Side-chain substitutions in a minibinder against a Gordonia bronchialis MFS transporter

The binder covers a surface of the Gordonia bronchialis MFS transporter formed by two helical segments and their adjoining loops. One segment is rich in arginine, and the other mixes charged and hydroxyl-bearing side chains. Nothing here is measured: all structures and all effects on binding are computed.

Target sequence: MIFEPEPDDGPVEVSATYRVAEERHDEFLDAMAAVARSRRRTGARNWRLYRSGDEPDRFVEQFIVSSWSEYRRQHRDRWTSYDHDNVARVLAMTGSGEPDEEHLFTTDVR

Starting binder, 65 residues: STEELKEKLKELKELFKEENKNGSKEYTKDSLAKELDKVMDEYDLTEEEMEEVNETYTEILKEID

Folding the sequences together gives this model.
Amino acid sequence: MIFEPEPDDGPVEVSATYRVAEERHDEFLDAMAAVARSRRRTGARNWRLYRSGDEPDRFVEQFIVSSWSEYRRQHRDRWTSYDHDNVARVLAMTGSGEPDEEHLFTTDVR
Amino acid sequence: STEELKEKLKELKELFKEENKNGSKEYTKDSLAKELDKVMDEYDLTEEEMEEVNETYTEILKEID
């Protein structure tokens, strides 16, 4: 995938990774429920949260947006201060100031 | 149900439209987001029903601006 996707490229699978100490897992899951609502309300589909079986403190949220331009529009136009606060609350539990996100596009297989 | 969801969304659209005309400071983008999140919690929404929520949110956001 190129570093600058085309606007019509899609669907986009967005993956965000979080590492949370065990004593905060319950608090993290509660806070992630609010993040899930923010994502779904602004247009994300198929939102799921995964916990790594290989690294028990690592969680990954994944969701789908129809195109790159729609993903950007959702954040630029539809996220509010409330939504930013929801994410900030989760990030505070990880010690990270920024989300660890990937944007994945389908690619050909042989 | 889908019909109950649609009625709730219609009520919210009318409420925000009317309060926006009146200049209410309590009807903001943040409060809209919170109200819709409550609807999402109250109903166990399908992906199709979430499309209705997404459309309503987008429509009302345009009215607030």
């Amino acid at each position: 995938m190129i570093f600058e996707p085309e606007p019509d490229d899609g669907p986009v699978e967005v993956s965000a990774t979080y590492r949370v100490a065990e004593e905060r897992h319950d608090e993290f899951l509660d806070a992630m429920a609010a993040v899930a609502r923010s994502r779904r309300r602004t247009g994300a589909r198929n939102w799921r949260l995964y916990r790594s079986g290989d690294e028990p403190d690592r969680f990954v949220e994944q969701f789908i947006v129809s195109s790159w331009s729609e993903y950007r529009r959702q954040h630029r136009d539809r996220w509010t201060s409330y939504d930013h606060d929801n994410v900030a609350r989760v990030l505070a539990m990880t010690g990270s100031g920024e989300p660890d996100e990937e944007h994945l596009f389908t690619t050909d297989v042989r | 149900s889908t019909e109950e969801l649609k009625e709730k969304l219609k009520e919210l659209k009318e409420l925000f439209k009317e309060e926006n005309k009146n200049g209410s400071k309590e009807y903001t983008k943040d409060s809209l987001a919170k109200e819709l999140d409550k609807v999402m919690d109250e109903y166990d929404l399908t992906e199709e029903e979430m499309e209705e929520v997404n459309e309503t949110y987008t429509e009302i956001l345009k009215e607030i601006d």

The covered surface lies within target Arg37 to Asn46 and Asp77 to Asp83, and the binder meets it with helices 2 and 3. Every substitution is in the binder. Each mutant is built on and compared with the parent sequence, meaning the best design up to that point.

Under p.Ala33Val + p.Lys34Glu + p.Asp41Trp, predicted affinity for the target falls sharply. In the parent sequence, Ala33 and Lys34 of helix 2 rest against target Tyr82, while Asp41 forms a salt bridge with target Arg37. Tryptophan cannot supply that charge, but the mutant has no reliable modelled placement, so the cause is uncertain.

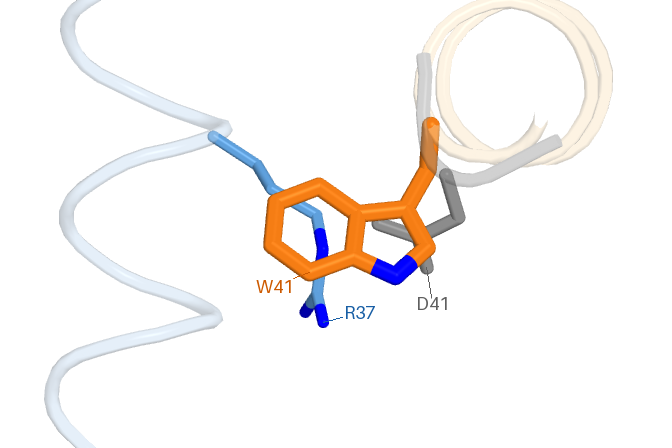
Binder p.Asp41Trp is overlaid on the parent pose near target Arg37, with the old side chain gray, the new one orange and the target blue. These views use one predicted model apiece and draw its polar contacts as dashes; the description keeps to bonds found in a majority of the models.

When p.Asp41Trp + p.Met50Glu + p.Tyr57Glu is applied, binding is expected to weaken greatly. The original Tyr57, on binder helix 3, lies against target Arg41 and Arg78, hydrogen bonding to the former and to the backbone of the latter. Glutamate lacks its ring and reach, although no dependable complex emerges to show what is lost.

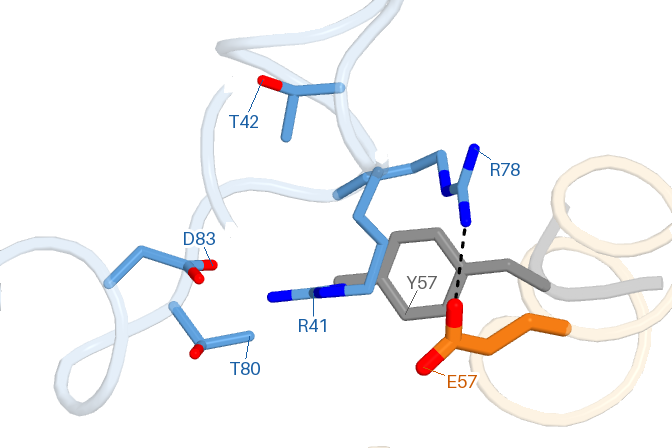
Binder p.Tyr57Glu is shown with target Arg41, Arg78 and Thr80.

Probably, p.Asp41Glu + p.Tyr57His leaves the binder holding the target far less tightly, according to the prediction. The acid at binder position 41 lengthens and the ring at 57 shrinks. Geometry may therefore matter as well as chemical class, but the mutant cannot be placed with confidence.

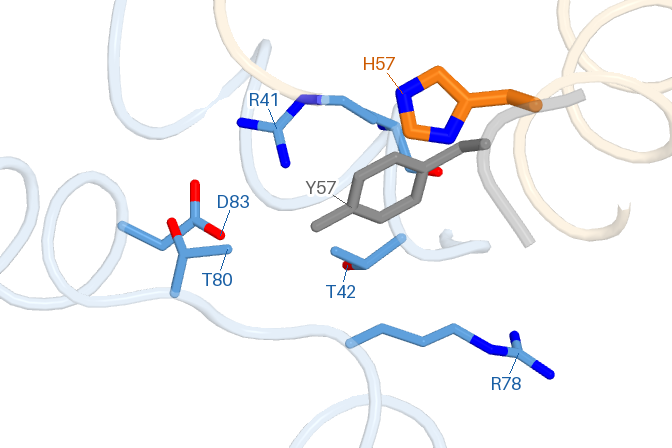
Binder p.Tyr57His is overlaid on the parent pose near target Arg41, Arg78 and Thr80.

Under p.Ala33Ser + p.Asp37Ser + p.Met50Gln, computed affinity goes down. Binder Asp37, on helix 2, forms a salt bridge with target Arg41 and a hydrogen bond with target Tyr82. Serine still hydrogen bonds to that arginine but cannot offset its charge, which may contribute. Binder Ser33 gains a hydrogen bond to target Thr80 as binder Asp30 loses its own.

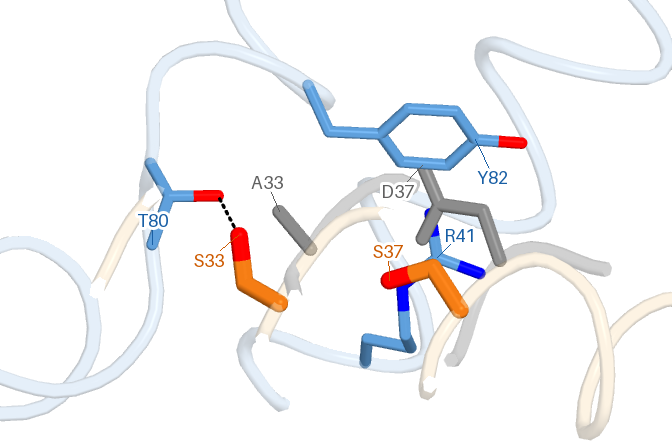
Binder p.Asp37Ser + p.Ala33Ser is shown with target Arg41, Thr80 and Tyr82, the parent overlaid on the new pose.

When p.Asp30Asn + p.Asn54Asp + p.Leu61Ile is applied, modelled binding weakens. Binder Asn30 keeps hydrogen bonds around target Thr80, but helix 3 loosens. Binder Asp54, lacking an amide to donate from, loses the bonds to the backbone of target Arg40 and Arg41, and binder Ile61 gives up the leucine's contact with target Arg78.

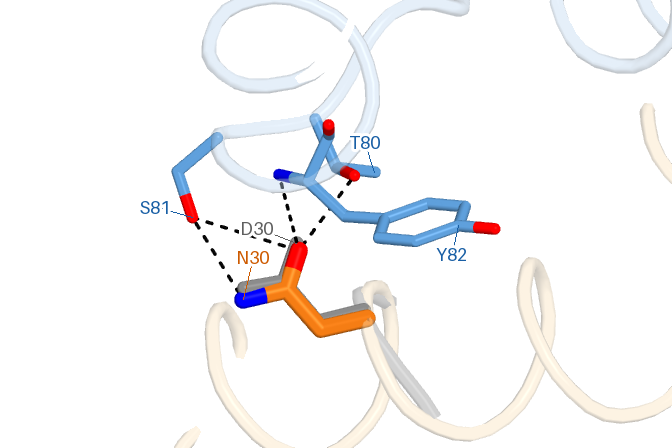
Binder p.Asp30Asn is shown with target Thr80, Ser81 and Tyr82.

Probably, p.Lys34Met + p.Asp41Ser + p.Met50Glu leaves the modelled complex much less tightly bound. Binder Ser41 forfeits the salt bridge to target Arg37, while binder Glu50 gains one to target Arg40. The binder shifts, and its Asp30 loses the hydrogen bond to target Thr80. New charge pairs apparently do not compensate for the rearrangement.

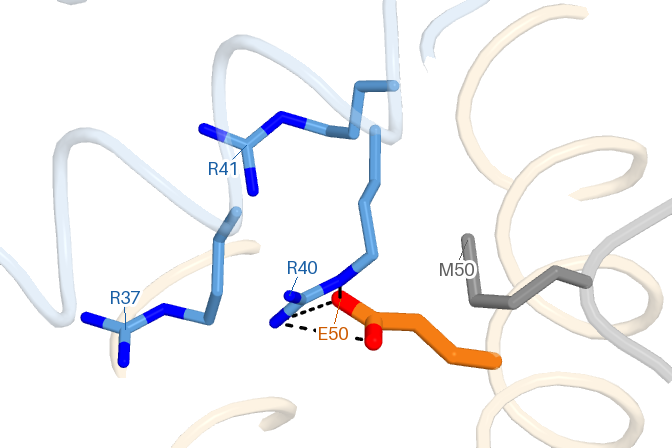
Binder p.Met50Glu is shown with target Arg37, Arg40 and Arg41.

Under p.Asp37Phe + p.Thr58Glu + p.Leu61Arg, predicted affinity drops steeply. Phenylalanine removes the acid paired with target Arg41, and arginine puts positive charge where leucine lay against target Arg78. Either could be unfavorable, but without a trustworthy bound structure this remains an inference.

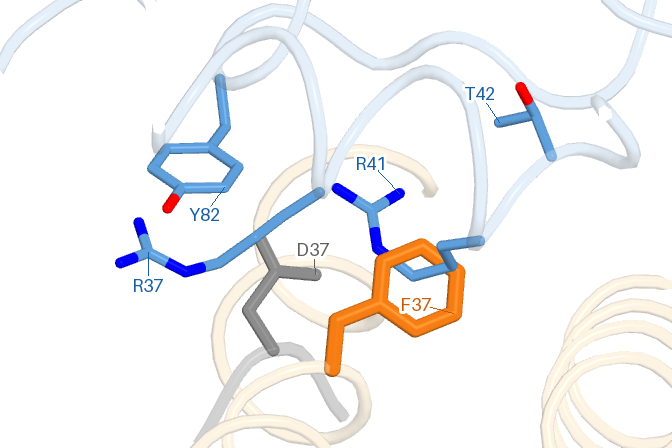
Binder p.Asp37Phe is overlaid on the parent pose near target Arg37, Arg41 and Tyr82.

When p.Asp30Gly + p.Met40Trp + p.Leu61Tyr is applied, binding is predicted to weaken severely. Glycine has no side chain to replace the hydrogen bonds from binder Asp30 to target Thr80, Ser81 and Tyr82. Tryptophan may also crowd target Arg37, Arg40 and Arg41, where the flexible methionine fits. The mutant's placement is too uncertain to check either idea.

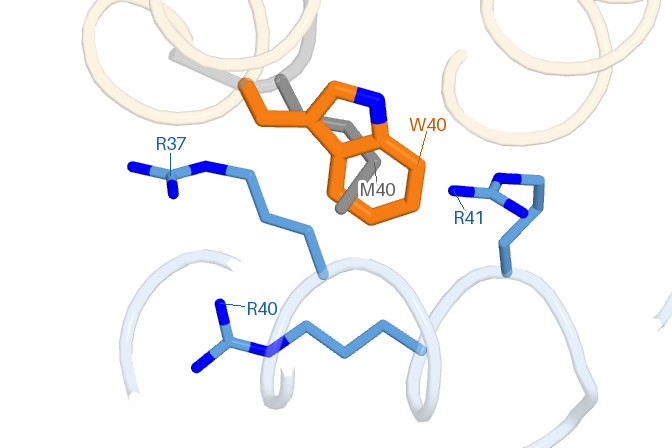
Binder p.Met40Trp is shown with target Arg37, Arg40 and Arg41.

Probably, p.Lys34Tyr + p.Asn54Arg + p.Tyr57His leaves the binder with a looser predicted hold. Binder Arg54 reaches the backbone of target Ala44 but brings like charge near target Arg45. Binder His57 still touches target Arg41 and Arg78, without the tyrosine's hydrogen bonds. Both changes could contribute.

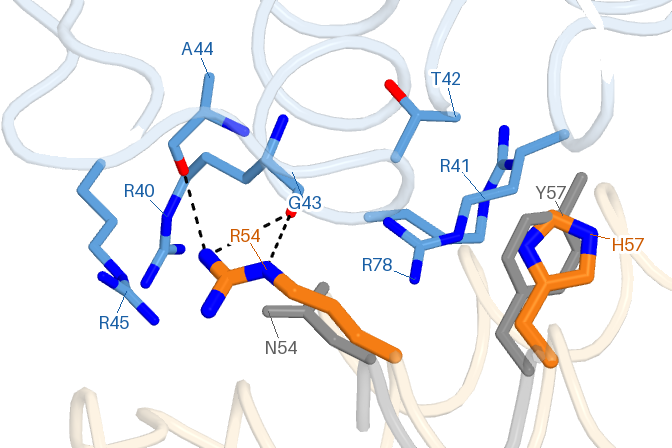
Binder p.Asn54Arg + p.Tyr57His is shown with target Arg40, Arg41, Ala44, Arg45 and Arg78.

Under p.Leu32Ser + p.Met40Gln + p.Thr58Ile, computed affinity declines. Binder Gln40 only grazes target Arg37, abandoning the methionine's broad contact with the arginines, while binder Ile58 settles against target Arg78. Binder position 32 makes no lasting target contact, so any effect there is presumably indirect.

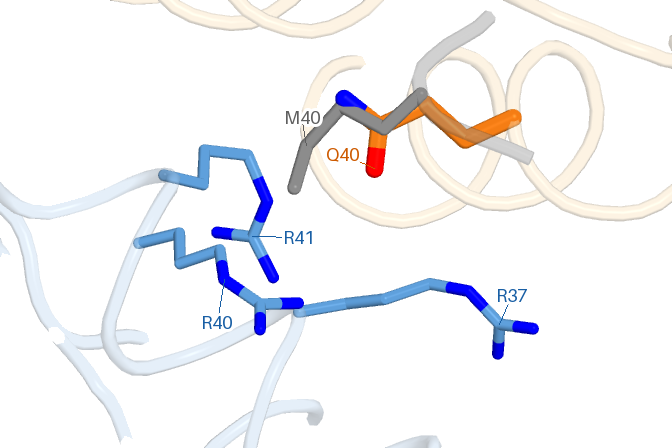
Binder p.Met40Gln is shown with target Arg37, Arg40 and Arg41.

When p.Asp30Phe + p.Asp41Trp + p.Thr58Tyr is applied, binding is expected to weaken. Binder Phe30 lies against target Ser81 and Tyr82 without hydrogen bonding, and binder Trp41 touches target Arg37 without a salt bridge. The pose shifts, and although binder Tyr58 bonds to the backbone of target Arg41, aromatic contact seems a poor exchange for the acids.

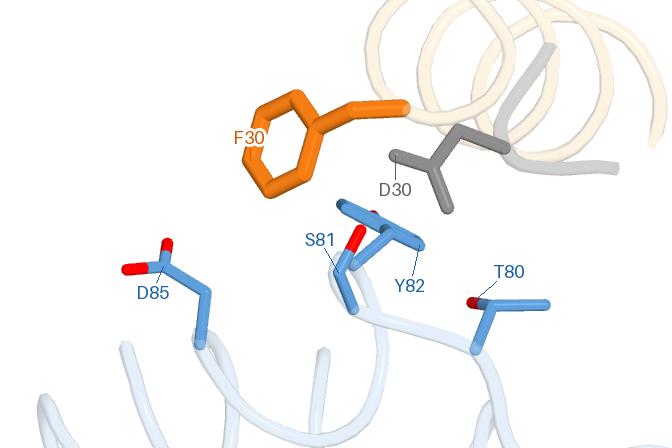
Binder p.Asp30Phe is shown with target Thr80, Ser81, Tyr82 and Asp85.

Probably, p.Lys34Asn + p.Tyr57Trp leaves the binder far less tightly attached in the model. The shorter Asn34 scarcely reaches target Tyr82. Binder Trp57 keeps the bond to the backbone of target Arg78 but loses that to target Arg41, plausibly because it lacks tyrosine's accepting oxygen.

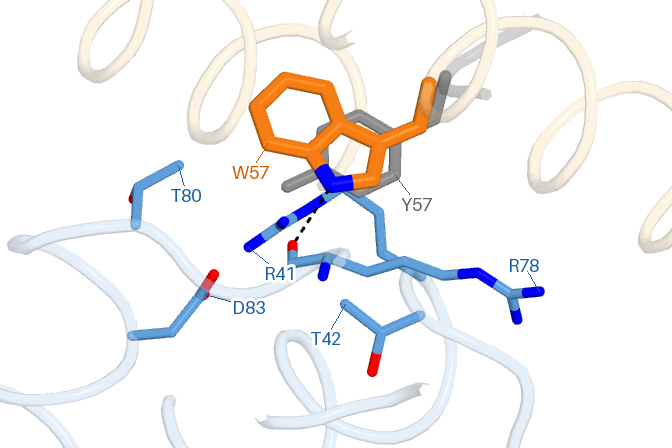
Binder p.Tyr57Trp is shown with target Arg41, Arg78 and Thr80.

Under p.Leu5Val + p.Glu19Tyr, predicted affinity goes up, and this mutant replaces the starting design as the parent sequence. Both positions lie on binder helix 1 and have no stable target contact before or after. The salt bridge from binder Glu47 to target Arg40 is lost, so the contacts do not explain the gain.

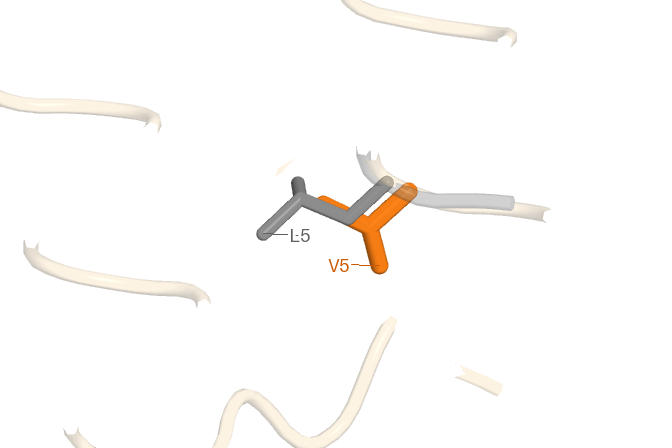
Binder p.Leu5Val is shown with no target residue near enough to draw.

When p.Met40Gln + p.Thr58Ile is applied, modelled binding weakens. Binder Ile58 again meets target Arg78, but binder Gln40 touches only target Arg37, giving up target Arg40 and Arg41. Binder Ala33 and Asn54 also lose hydrogen bonds in that region, which may add to the cost.

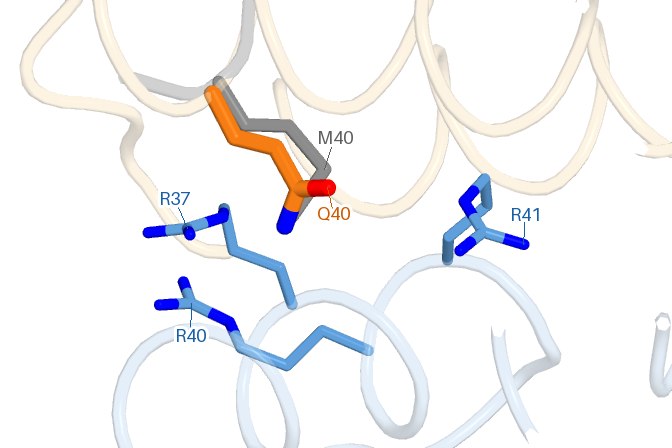
Binder p.Met40Gln is shown beside target Arg37, Arg40 and Arg41.

Probably, p.Met40Gln + p.Met50Leu + p.Asn54Gln leaves the binder with a tighter predicted hold, and all three substitutions enter the parent sequence. Binder Gln40 now hydrogen bonds to target Arg40 and the backbone of target Arg37, while binder Leu50 preserves the nonpolar contact with target Arg40. The longer binder Gln54 bonds to the backbone of target Arg40 and Ala44 and lies against target Arg41 and Gly43. Since glutamine at binder position 40 also appears in poorer mutants, its value may depend on its neighbors, and no single substitution can be credited.

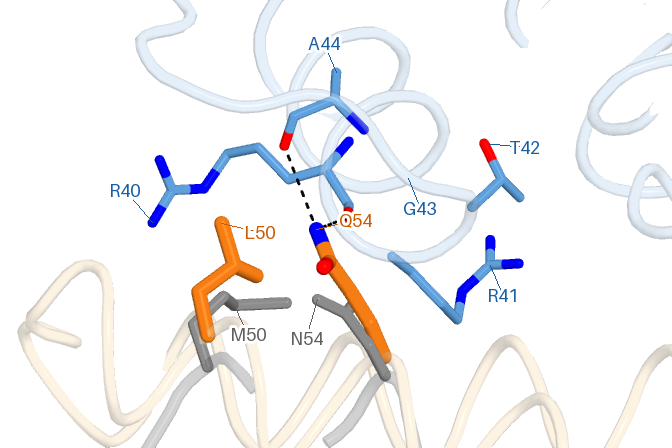
Binder p.Asn54Gln + p.Met50Leu is shown with target Arg40, Arg41, Gly43 and Ala44.

Under p.Asp37Glu + p.Tyr57Asp + p.Leu61Trp, computed affinity falls sharply, and the parent sequence is retained. The longer acid at binder position 37 pairs with target Arg37 instead of target Arg41. Binder Asp57 takes over the vacated salt bridge, but neither it nor binder Trp61 keeps contact with target Arg78. Charge pairing alone seems unable to replace the tyrosine and leucine.

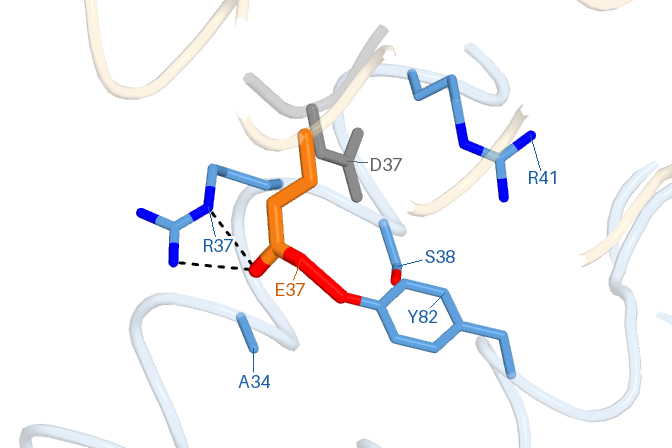
Binder p.Asp37Glu is shown with target Arg37, Arg41 and Tyr82.

The best design carries p.Leu5Val + p.Glu19Tyr + p.Met40Gln + p.Met50Leu + p.Asn54Gln. It is predicted to bind far better than the starting design, with a confidently modelled interface.

Final binder: STEEVKEKLKELKELFKEYNKNGSKEYTKDSLAKELDKVQDEYDLTEEELEEVQETYTEILKEID

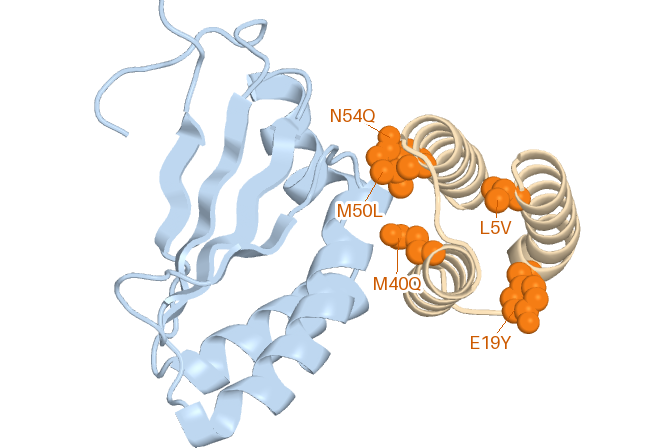
The whole final complex is shown with the target pale blue, the binder pale orange and the substituted side chains as orange spheres.

The predictions favor a binder that meets the target's arginines with acids, hydrogen bonds and nonpolar contact together. On helix 2, this means aspartate at position 30 for target Thr80 to Tyr82, at 37 for target Arg41 and at 41 for target Arg37. The binder's small Ala33 and its Leu36 lie against target Arg41, and its long Lys34 against target Tyr82. On helix 3, Tyr57 offers a ring and a hydroxyl to target Arg41 and Arg78, Leu61 adds contact with the latter, and Glu47 pairs with target Arg40. Binder Gln40, Leu50 and Gln54 are favored as a set, with neutral amides reaching the target backbone, while Val5 and Tyr19 are favored as a pair for reasons the interface does not reveal.

The predictions disfavor mutants that replace binder Tyr57 or any of those aspartates, put charge at positions 50 or 54, or introduce bulky aromatic rings at 30, 37, 40, 41 or 61. Because every mutant combines substitutions, these preferences are patterns across designs rather than isolated effects.